# Shaping a nanobody interface with a PTS EIIA domain

The surface covered by the nanobody combined a helix face, a hydrophobic patch beside it, and a border of loops bearing polar and nonpolar side chains. It belonged to a PTS EIIA type-2 domain-containing protein from Leptotrichiaceae.

Target sequence: MFQKEDIYLDVDAKNYIELFEKMAKVFKEKRYVKETYLKSVLEREKKYPTGFEFDGYNIGLPHTDAEHISVQKIILIRLKNEIEYREVVTNKKIPIKIFIMLLIKNGEDQTTILGKLIEIIGEKEFYRKVSEAKKVEDLKELYE

Starting nanobody: EVQLVESGGGLVQAGGSLRLSCVASGIFPSLYMMAWYRQPPGNERDWVATIIGRQIKYADSVKGRFTVSRDNAKNTLYLQMNSLEPEDTATYYCWDIFNGIWGQGTLVTVSS

Predicted complex (target, then binder):
């Protein structure tokens, strides 16, 4: 599901705009996204928030339309500190420290990828392991 | 493109039951991240229920009376509505969270 180089721990960002700007710069340098990506994902998050409440933890799933994506990637990000985010259906404020930025292209395997991802992040054990990791290698089972 | 079509609405007396269906079709249908909303006459849309993977959540006003289920083989999301009250009168919509797409809605009228 994940690749080692697509896991980022202890990212410093004060809010989701700063997070998206920082990561969009990384994605552009790696040629994962088109020039239009940052504006698109910011606009999408403002209109349709992607904060998800699970039982005892929260995860952000920022994404935008496939036309802005050059390479399909699932990017796992743990921030240094929780930031304020918005819950997907109620729009209420929720704190989020772990984000998965979805760089999804159109294709027949998209439904399978999303289904598998939702099953993984829906498990408390996933959240615990990502939260407790001290280095990316502690998450070896996610990328092997 | 994903398209959502709700059905199963109608007129029912208070205390009755209805089962709504939301059929997803098109490129990349996904029932893993879905919600039900309703819009009472003259009011804003209100959240009813969410299904994310296996996790289902309900608004307090419908908890215990409404049940969401999913049939992936039929690409269909269901809303079973029991013990209906006049306050449940609304147009009911399904919402594809990932693709940001609403269905057309199905009208439910609950009479006293």

Numbering is sequential along each chain and follows no antibody scheme. The binder's CDR1 loop lay along the helix around target T111, CDR2 met target F52 through F54, and CDR3 reached target R44, H63 and L114.

All structures and effects here were computed by a structure prediction model, not measured, and real binding may differ. Each variant was built on and compared with the baseline, the best design up to that point. Substitutions always refer to the binder.

## 1. F98Y

In CDR3, F98 touched target H63, L102, I104 and L114, with backbone hydrogen bonds to R44 and H63. F98Y was predicted to boost binding and became the baseline.

Tyrosine kept the backbone bonds and most of the packing, meeting target Q110 in place of I104. Its hydroxyl probably suited the polar edge of this largely hydrophobic site.

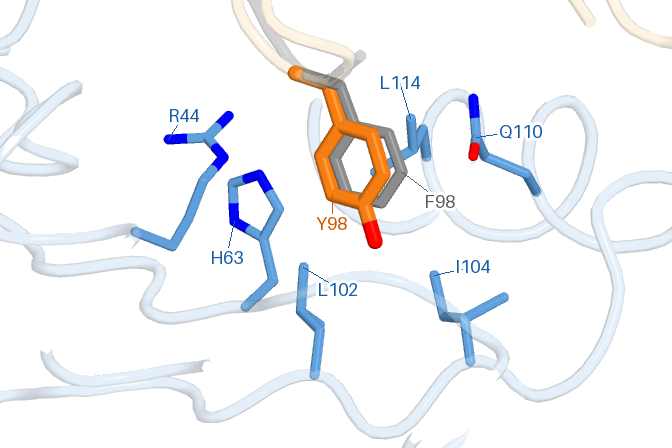
F98Y is shown among target R44, H63, Q110 and L114, with the old side chain gray, the new one orange and target residues blue. Only one of the repeated predictions is pictured each time, with dashes for its possible hydrogen bonds; the description keeps to bonds found in a majority of the models.

## 2. Q55Y, N99Y and G100K

Q55 in CDR2 rested against target F54. In CDR3, N99 hydrogen-bonded to target Q110, and G100 grazed target R44 and Y48. With Q55Y, N99Y and G100K together, predicted affinity was lower, and the baseline stood.

Y55 touched target F54 and D55, Y99 met target Q110 and hydrogen-bonded to T111, and K100 lay against target R44 and Y48. Binder K57 gained a salt bridge to target E87 but lost its bond to the E53 backbone, while binder I97 left target V88. The larger side chains may have unsettled their neighbours, though none could be blamed individually.

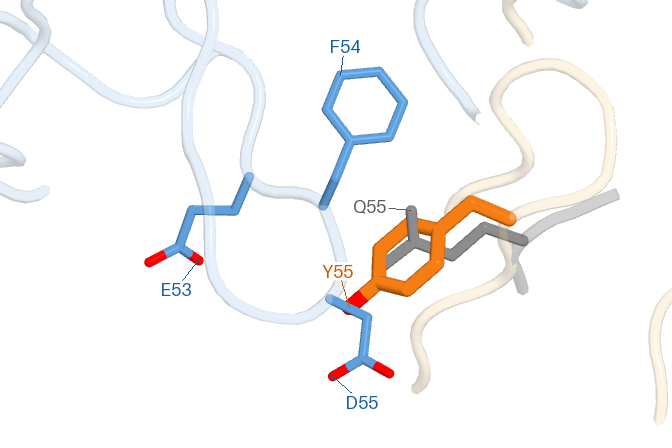
Q55Y is shown beside target E53, F54 and D55.

## 3. G100P

G100P replaced the CDR3 glycine that scarcely reached target R44 and Y48. It was predicted to be tolerated, leaving the baseline unchanged.

Proline contacted both residues, but binder Y98 lost target L102 and binder N99 lost its bond to target Q110. These changes may have cancelled out.

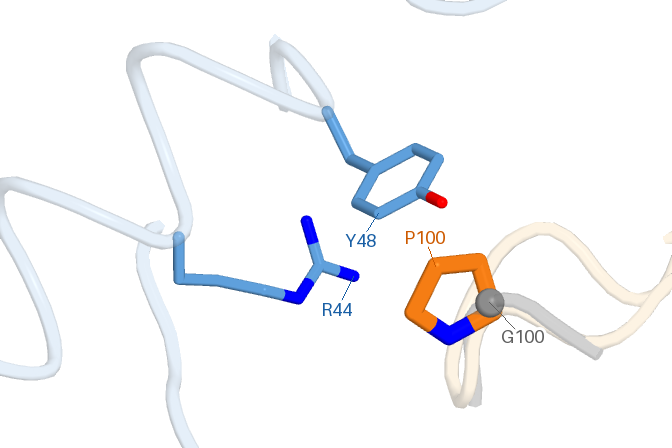
G100P is shown with target R44 and Y48.

## 4. Y98K

Y98K exchanged the CDR3 ring lying among target H63, L102, Q110 and L114 for a flexible, charged chain. Predicted affinity was far lower, and tyrosine stayed.

Lysine preserved the backbone bonds to target R44 and H63 but packed only against L114. The site probably needed the ring's broad surface, and partly burying a charge may have added a cost.

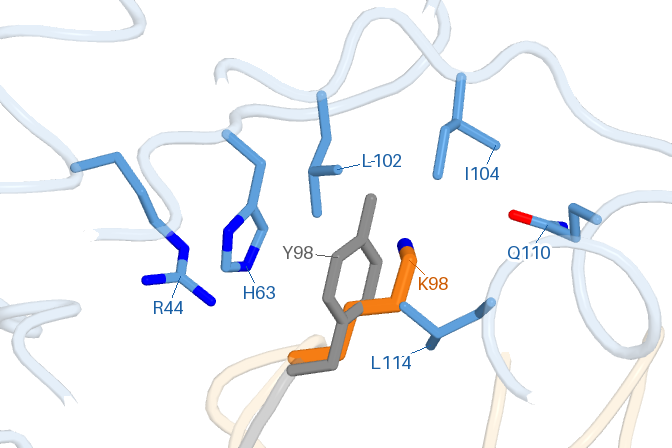
Y98K is shown among target H63, L102, Q110 and L114.

## 5. I52V

In CDR2, I52 touched the hydrophobic patch of target F52, F54 and I118. Shortening it through I52V left predicted affinity about the same, and the baseline was retained.

Valine lost target F54 but held the rest of the patch, which apparently sufficed. Binder Y37 and K57 also gained packing against target V89 and E53, respectively.

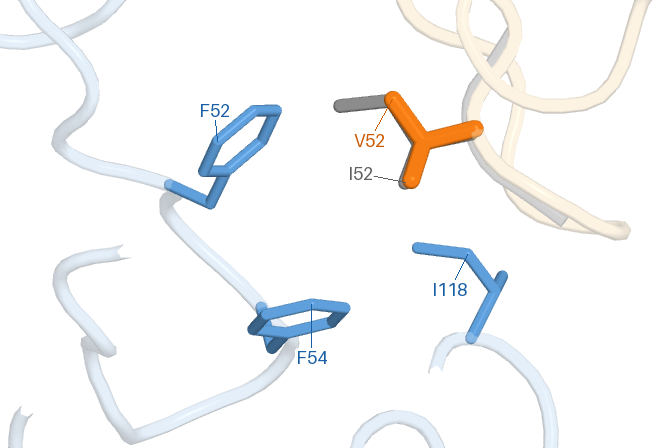
I52V is shown against target F52, F54 and I118.

## 6. Y32R, W95F and Y98H

Y32 in CDR1 touched target G115, W95 in CDR3 touched target Y48, and Y98 occupied its site beside target H63. Combining Y32R, W95F and Y98H was predicted to diminish binding greatly, and the variant was dropped.

R32 added a salt bridge to target E119, and F95 still met target Y48. H98 hydrogen-bonded to target Q110 but lost H63 and L102. The smaller, more polar ring at 98 was a plausible cause, although the other substitutions could have contributed.

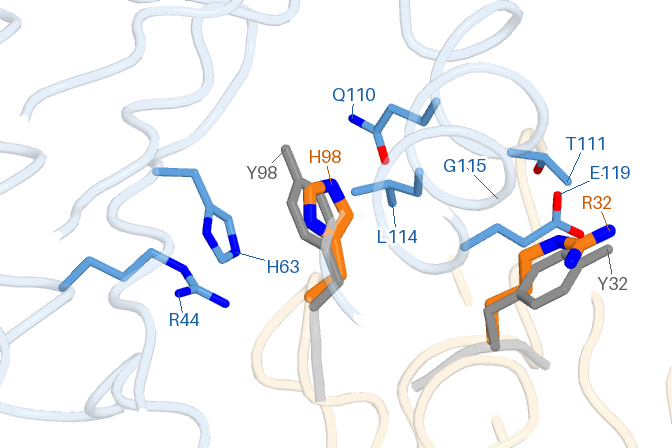
Y98H and Y32R are shown with target H63, Q110, L114, G115 and E119.

## 7. Y32W, I52V and G100P

Y32W enlarged the CDR1 ring over target G115. It came with I52V, at the patch around target F52, and G100P, where glycine had skimmed target R44 and Y48. The combination was predicted to be advantageous, and all three joined Y98 in the baseline.

W32 covered target L114 and G115 and hydrogen-bonded to the T111 backbone. V52 retained the whole patch, and P100 settled against target R44 and Y48. A helical glycine leaves nearby backbone exposed, which may have suited tryptophan's flat ring and NH donor. I52V and G100P had each been neutral, but Y32W was never tested alone, so the gain belonged to the combination.

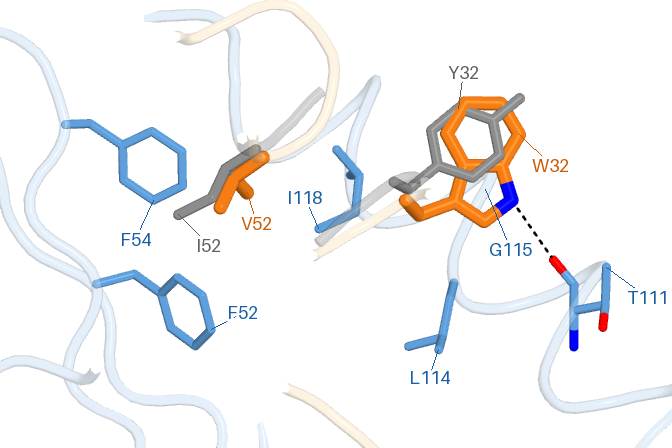
Y32W and I52V are shown with target F52, F54, T111, L114, G115 and I118.

## 8. F28T

F28 in CDR1 lay against target G107 and E108, with a backbone hydrogen bond to T111. F28T made little difference to predicted affinity and was not adopted.

Threonine kept the packing without that bond, and binder V52 lost target F54. A large ring seemed unnecessary at this end of the helix.

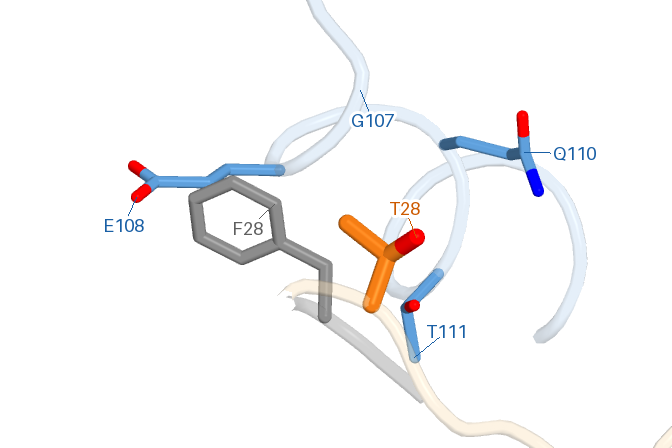
F28T is shown beside target G107, E108 and T111.

## 9. F28I, K57N and Y98N

F28I altered the CDR1 contact with target G107 and E108, K57N removed the CDR2 lysine salt-bridged to target E53, and Y98N removed the CDR3 ring beside target H63. Together they were predicted to be severely damaging and were discarded.

I28 touched target E108 and T111, but N57 hardly reached target E53. N98 hydrogen-bonded to target Q110 while losing tyrosine's packing and backbone bonds. Losing the ring, the salt bridge or both probably explained the decline.

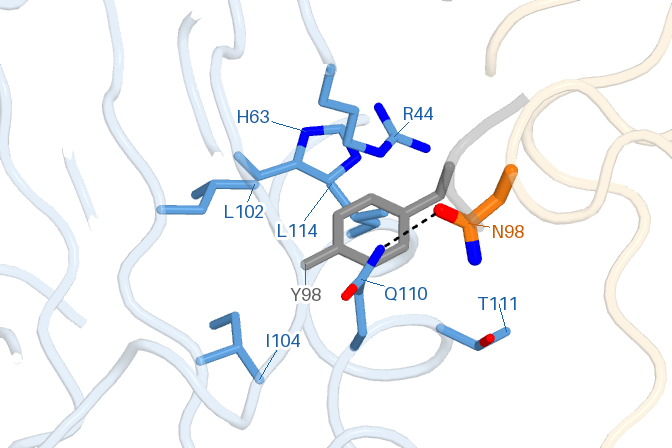
Y98N is shown among target R44, H63, I104, Q110 and L114.

## 10. Q55N

Q55N shortened the CDR2 amide resting on target F54. Predicted affinity held steady, so glutamine remained.

N55 hydrogen-bonded to the target E53 backbone. Binder K57 gave up its own bond to that backbone and its packing there, while gaining a salt bridge to target E87. The polar contacts appeared to have been traded evenly.

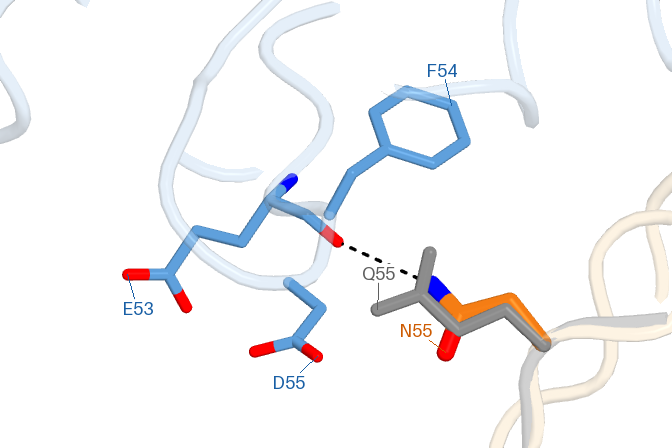
Q55N is shown with target E53, F54 and D55.

## 11. N99D

In this baseline, CDR3 residue N99 only brushed target R44, D65 and Q110. N99D was predicted to be tolerated, without displacing the baseline.

Aspartate hydrogen-bonded to target Q110. Binder I97 gained contact with target V89 but lost its backbone bond to R44, possibly offsetting the gains.

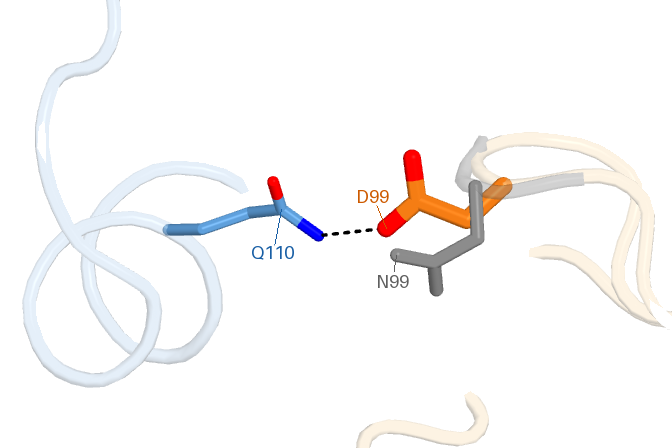
N99D is shown beside target Q110.

## 12. S30G

S30G removed a small CDR1 side chain that touched target T111. Binding was predicted to be essentially unchanged, and serine was kept.

Glycine made only glancing contact, while binder F28 lost target G107 and binder P100 lost target R44. These contacts apparently contributed little.

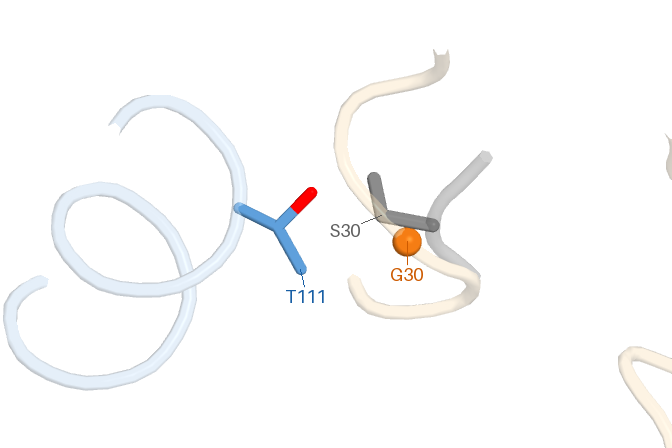
S30G is shown next to target T111.

## 13. P100W

P100 in CDR3 sat against target R44 and Y48. P100W was predicted to diminish binding, so proline stayed.

Tryptophan touched the same residues, but binder Y37 lost its bond to the target V89 backbone, and binder I97 lost target F52 and V88. The bulky ring may have pushed neighbouring parts of the interface apart.

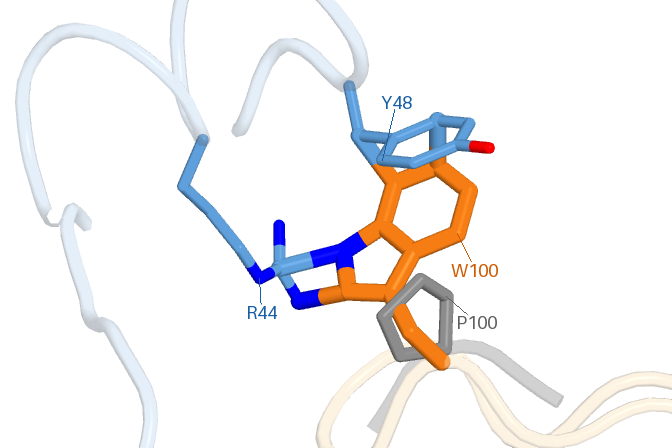
P100W is shown against target R44 and Y48.

## 14. M33F

M33 in CDR1 contacted target F52, L114 and I118. With M33F, predicted affinity was similar, and the baseline did not change.

Phenylalanine additionally reached target L61. Binder W32 gained target I118 but lost its bond to the T111 backbone, and binder N99 bonded to target Q110. The patch seemed to accept either hydrophobic side chain, though the added contacts brought no clear benefit.

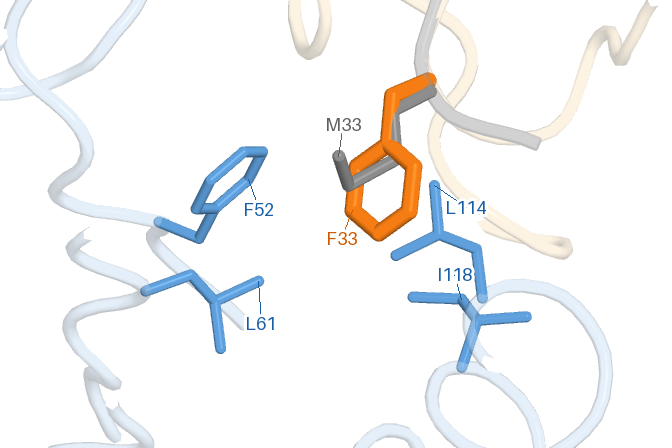
M33F is shown among target F52, L61, L114 and I118.

## 15. F28T, W32Y and Q55N

F28T and W32Y reduced the CDR1 side chains lying along the target helix from G107 to G115, while Q55N shortened the CDR2 residue on target F54. The set was predicted to be tolerated and was not carried forward.

T28 touched only target G107, and Y32 only target G115. N55 replaced binder K57 in bonding to the target E53 backbone. New salt bridges from binder R54 and K57 to target E123 and E87, respectively, may have compensated. Tryptophan at 32 appeared dispensable in this setting.

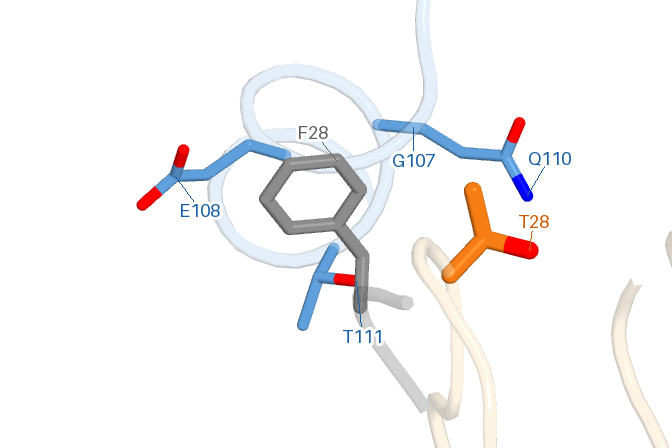
F28T is shown with target G107, E108, Q110 and T111.

## 16. F28T, Q55N and N99D

F28T, Q55N and N99D changed residues that lay against target G107 and E108, against target F54, and loosely near target Q110, respectively. Together, as separately, they left predicted affinity about level, and the baseline remained.

T28 had little contact with the helix, and binder W32 lost its bond to target T111. N55 touched target F54 and bonded to the E53 backbone, while D99 approached the like-charged target D65. The contacts did not readily explain why there was no penalty.

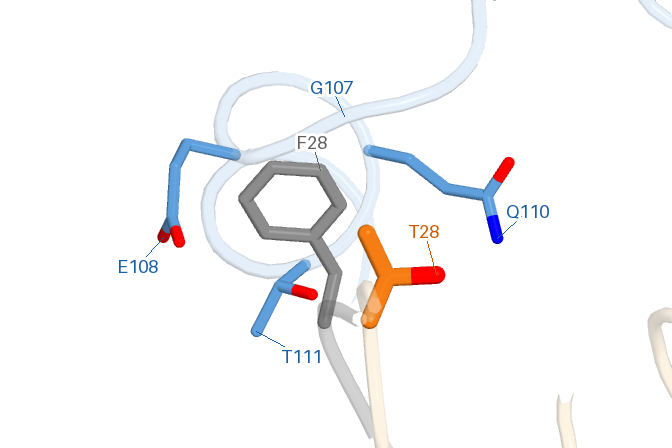
F28T is shown near target G107, E108 and T111.

## The final design and what the target favored

The best design was variant 7, carrying Y32W, I52V, F98Y and G100P. Its predicted affinity was higher than that of the start, and its interface was modelled with confidence.

Final nanobody: EVQLVESGGGLVQAGGSLRLSCVASGIFPSLWMMAWYRQPPGNERDWVATIVGRQIKYADSVKGRFTVSRDNAKNTLYLQMNSLEPEDTATYYCWDIYNPIWGQGTLVTVSS

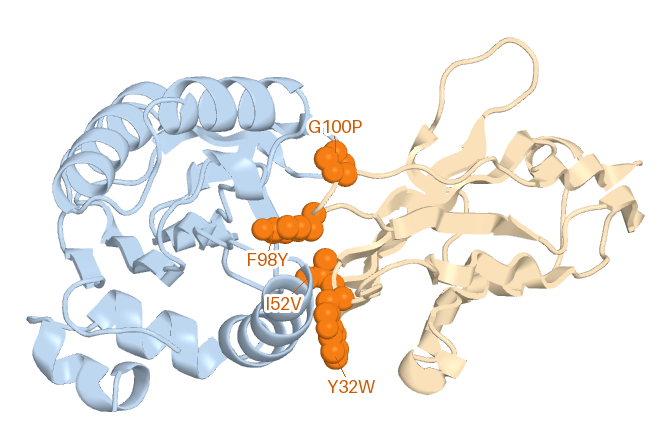
The final complex is shown with the target pale blue, the binder pale orange and the side chains that differ from the start as orange spheres.

The predictions most clearly favored an aromatic ring at binder position 98, preferably tyrosine, beside target H63, Q110 and L114. Hydrophobic residues at 33 (methionine or phenylalanine) and 52 (valine or isoleucine) covered target F52 and I118. Tryptophan at 32 and proline at 100 were favored in combination with valine at 52.

Binder K57 paired with target E53, framework Y37 and W47 met target V89, and binder W95 and I97 met target Y48 and F52, respectively. None of these supporting positions was tested alone. Binder positions 28, 30, 55 and 99 accepted smaller or similar side chains without clear gain.

The predictions disfavored lysine at 98, combinations placing histidine or asparagine there, tryptophan at 100, and simultaneous enlargement of 55, 99 and 100. Overall, they favored preserving the aromatic and hydrophobic centre of the interface and adding bulk only where neighbouring packing could stay in place.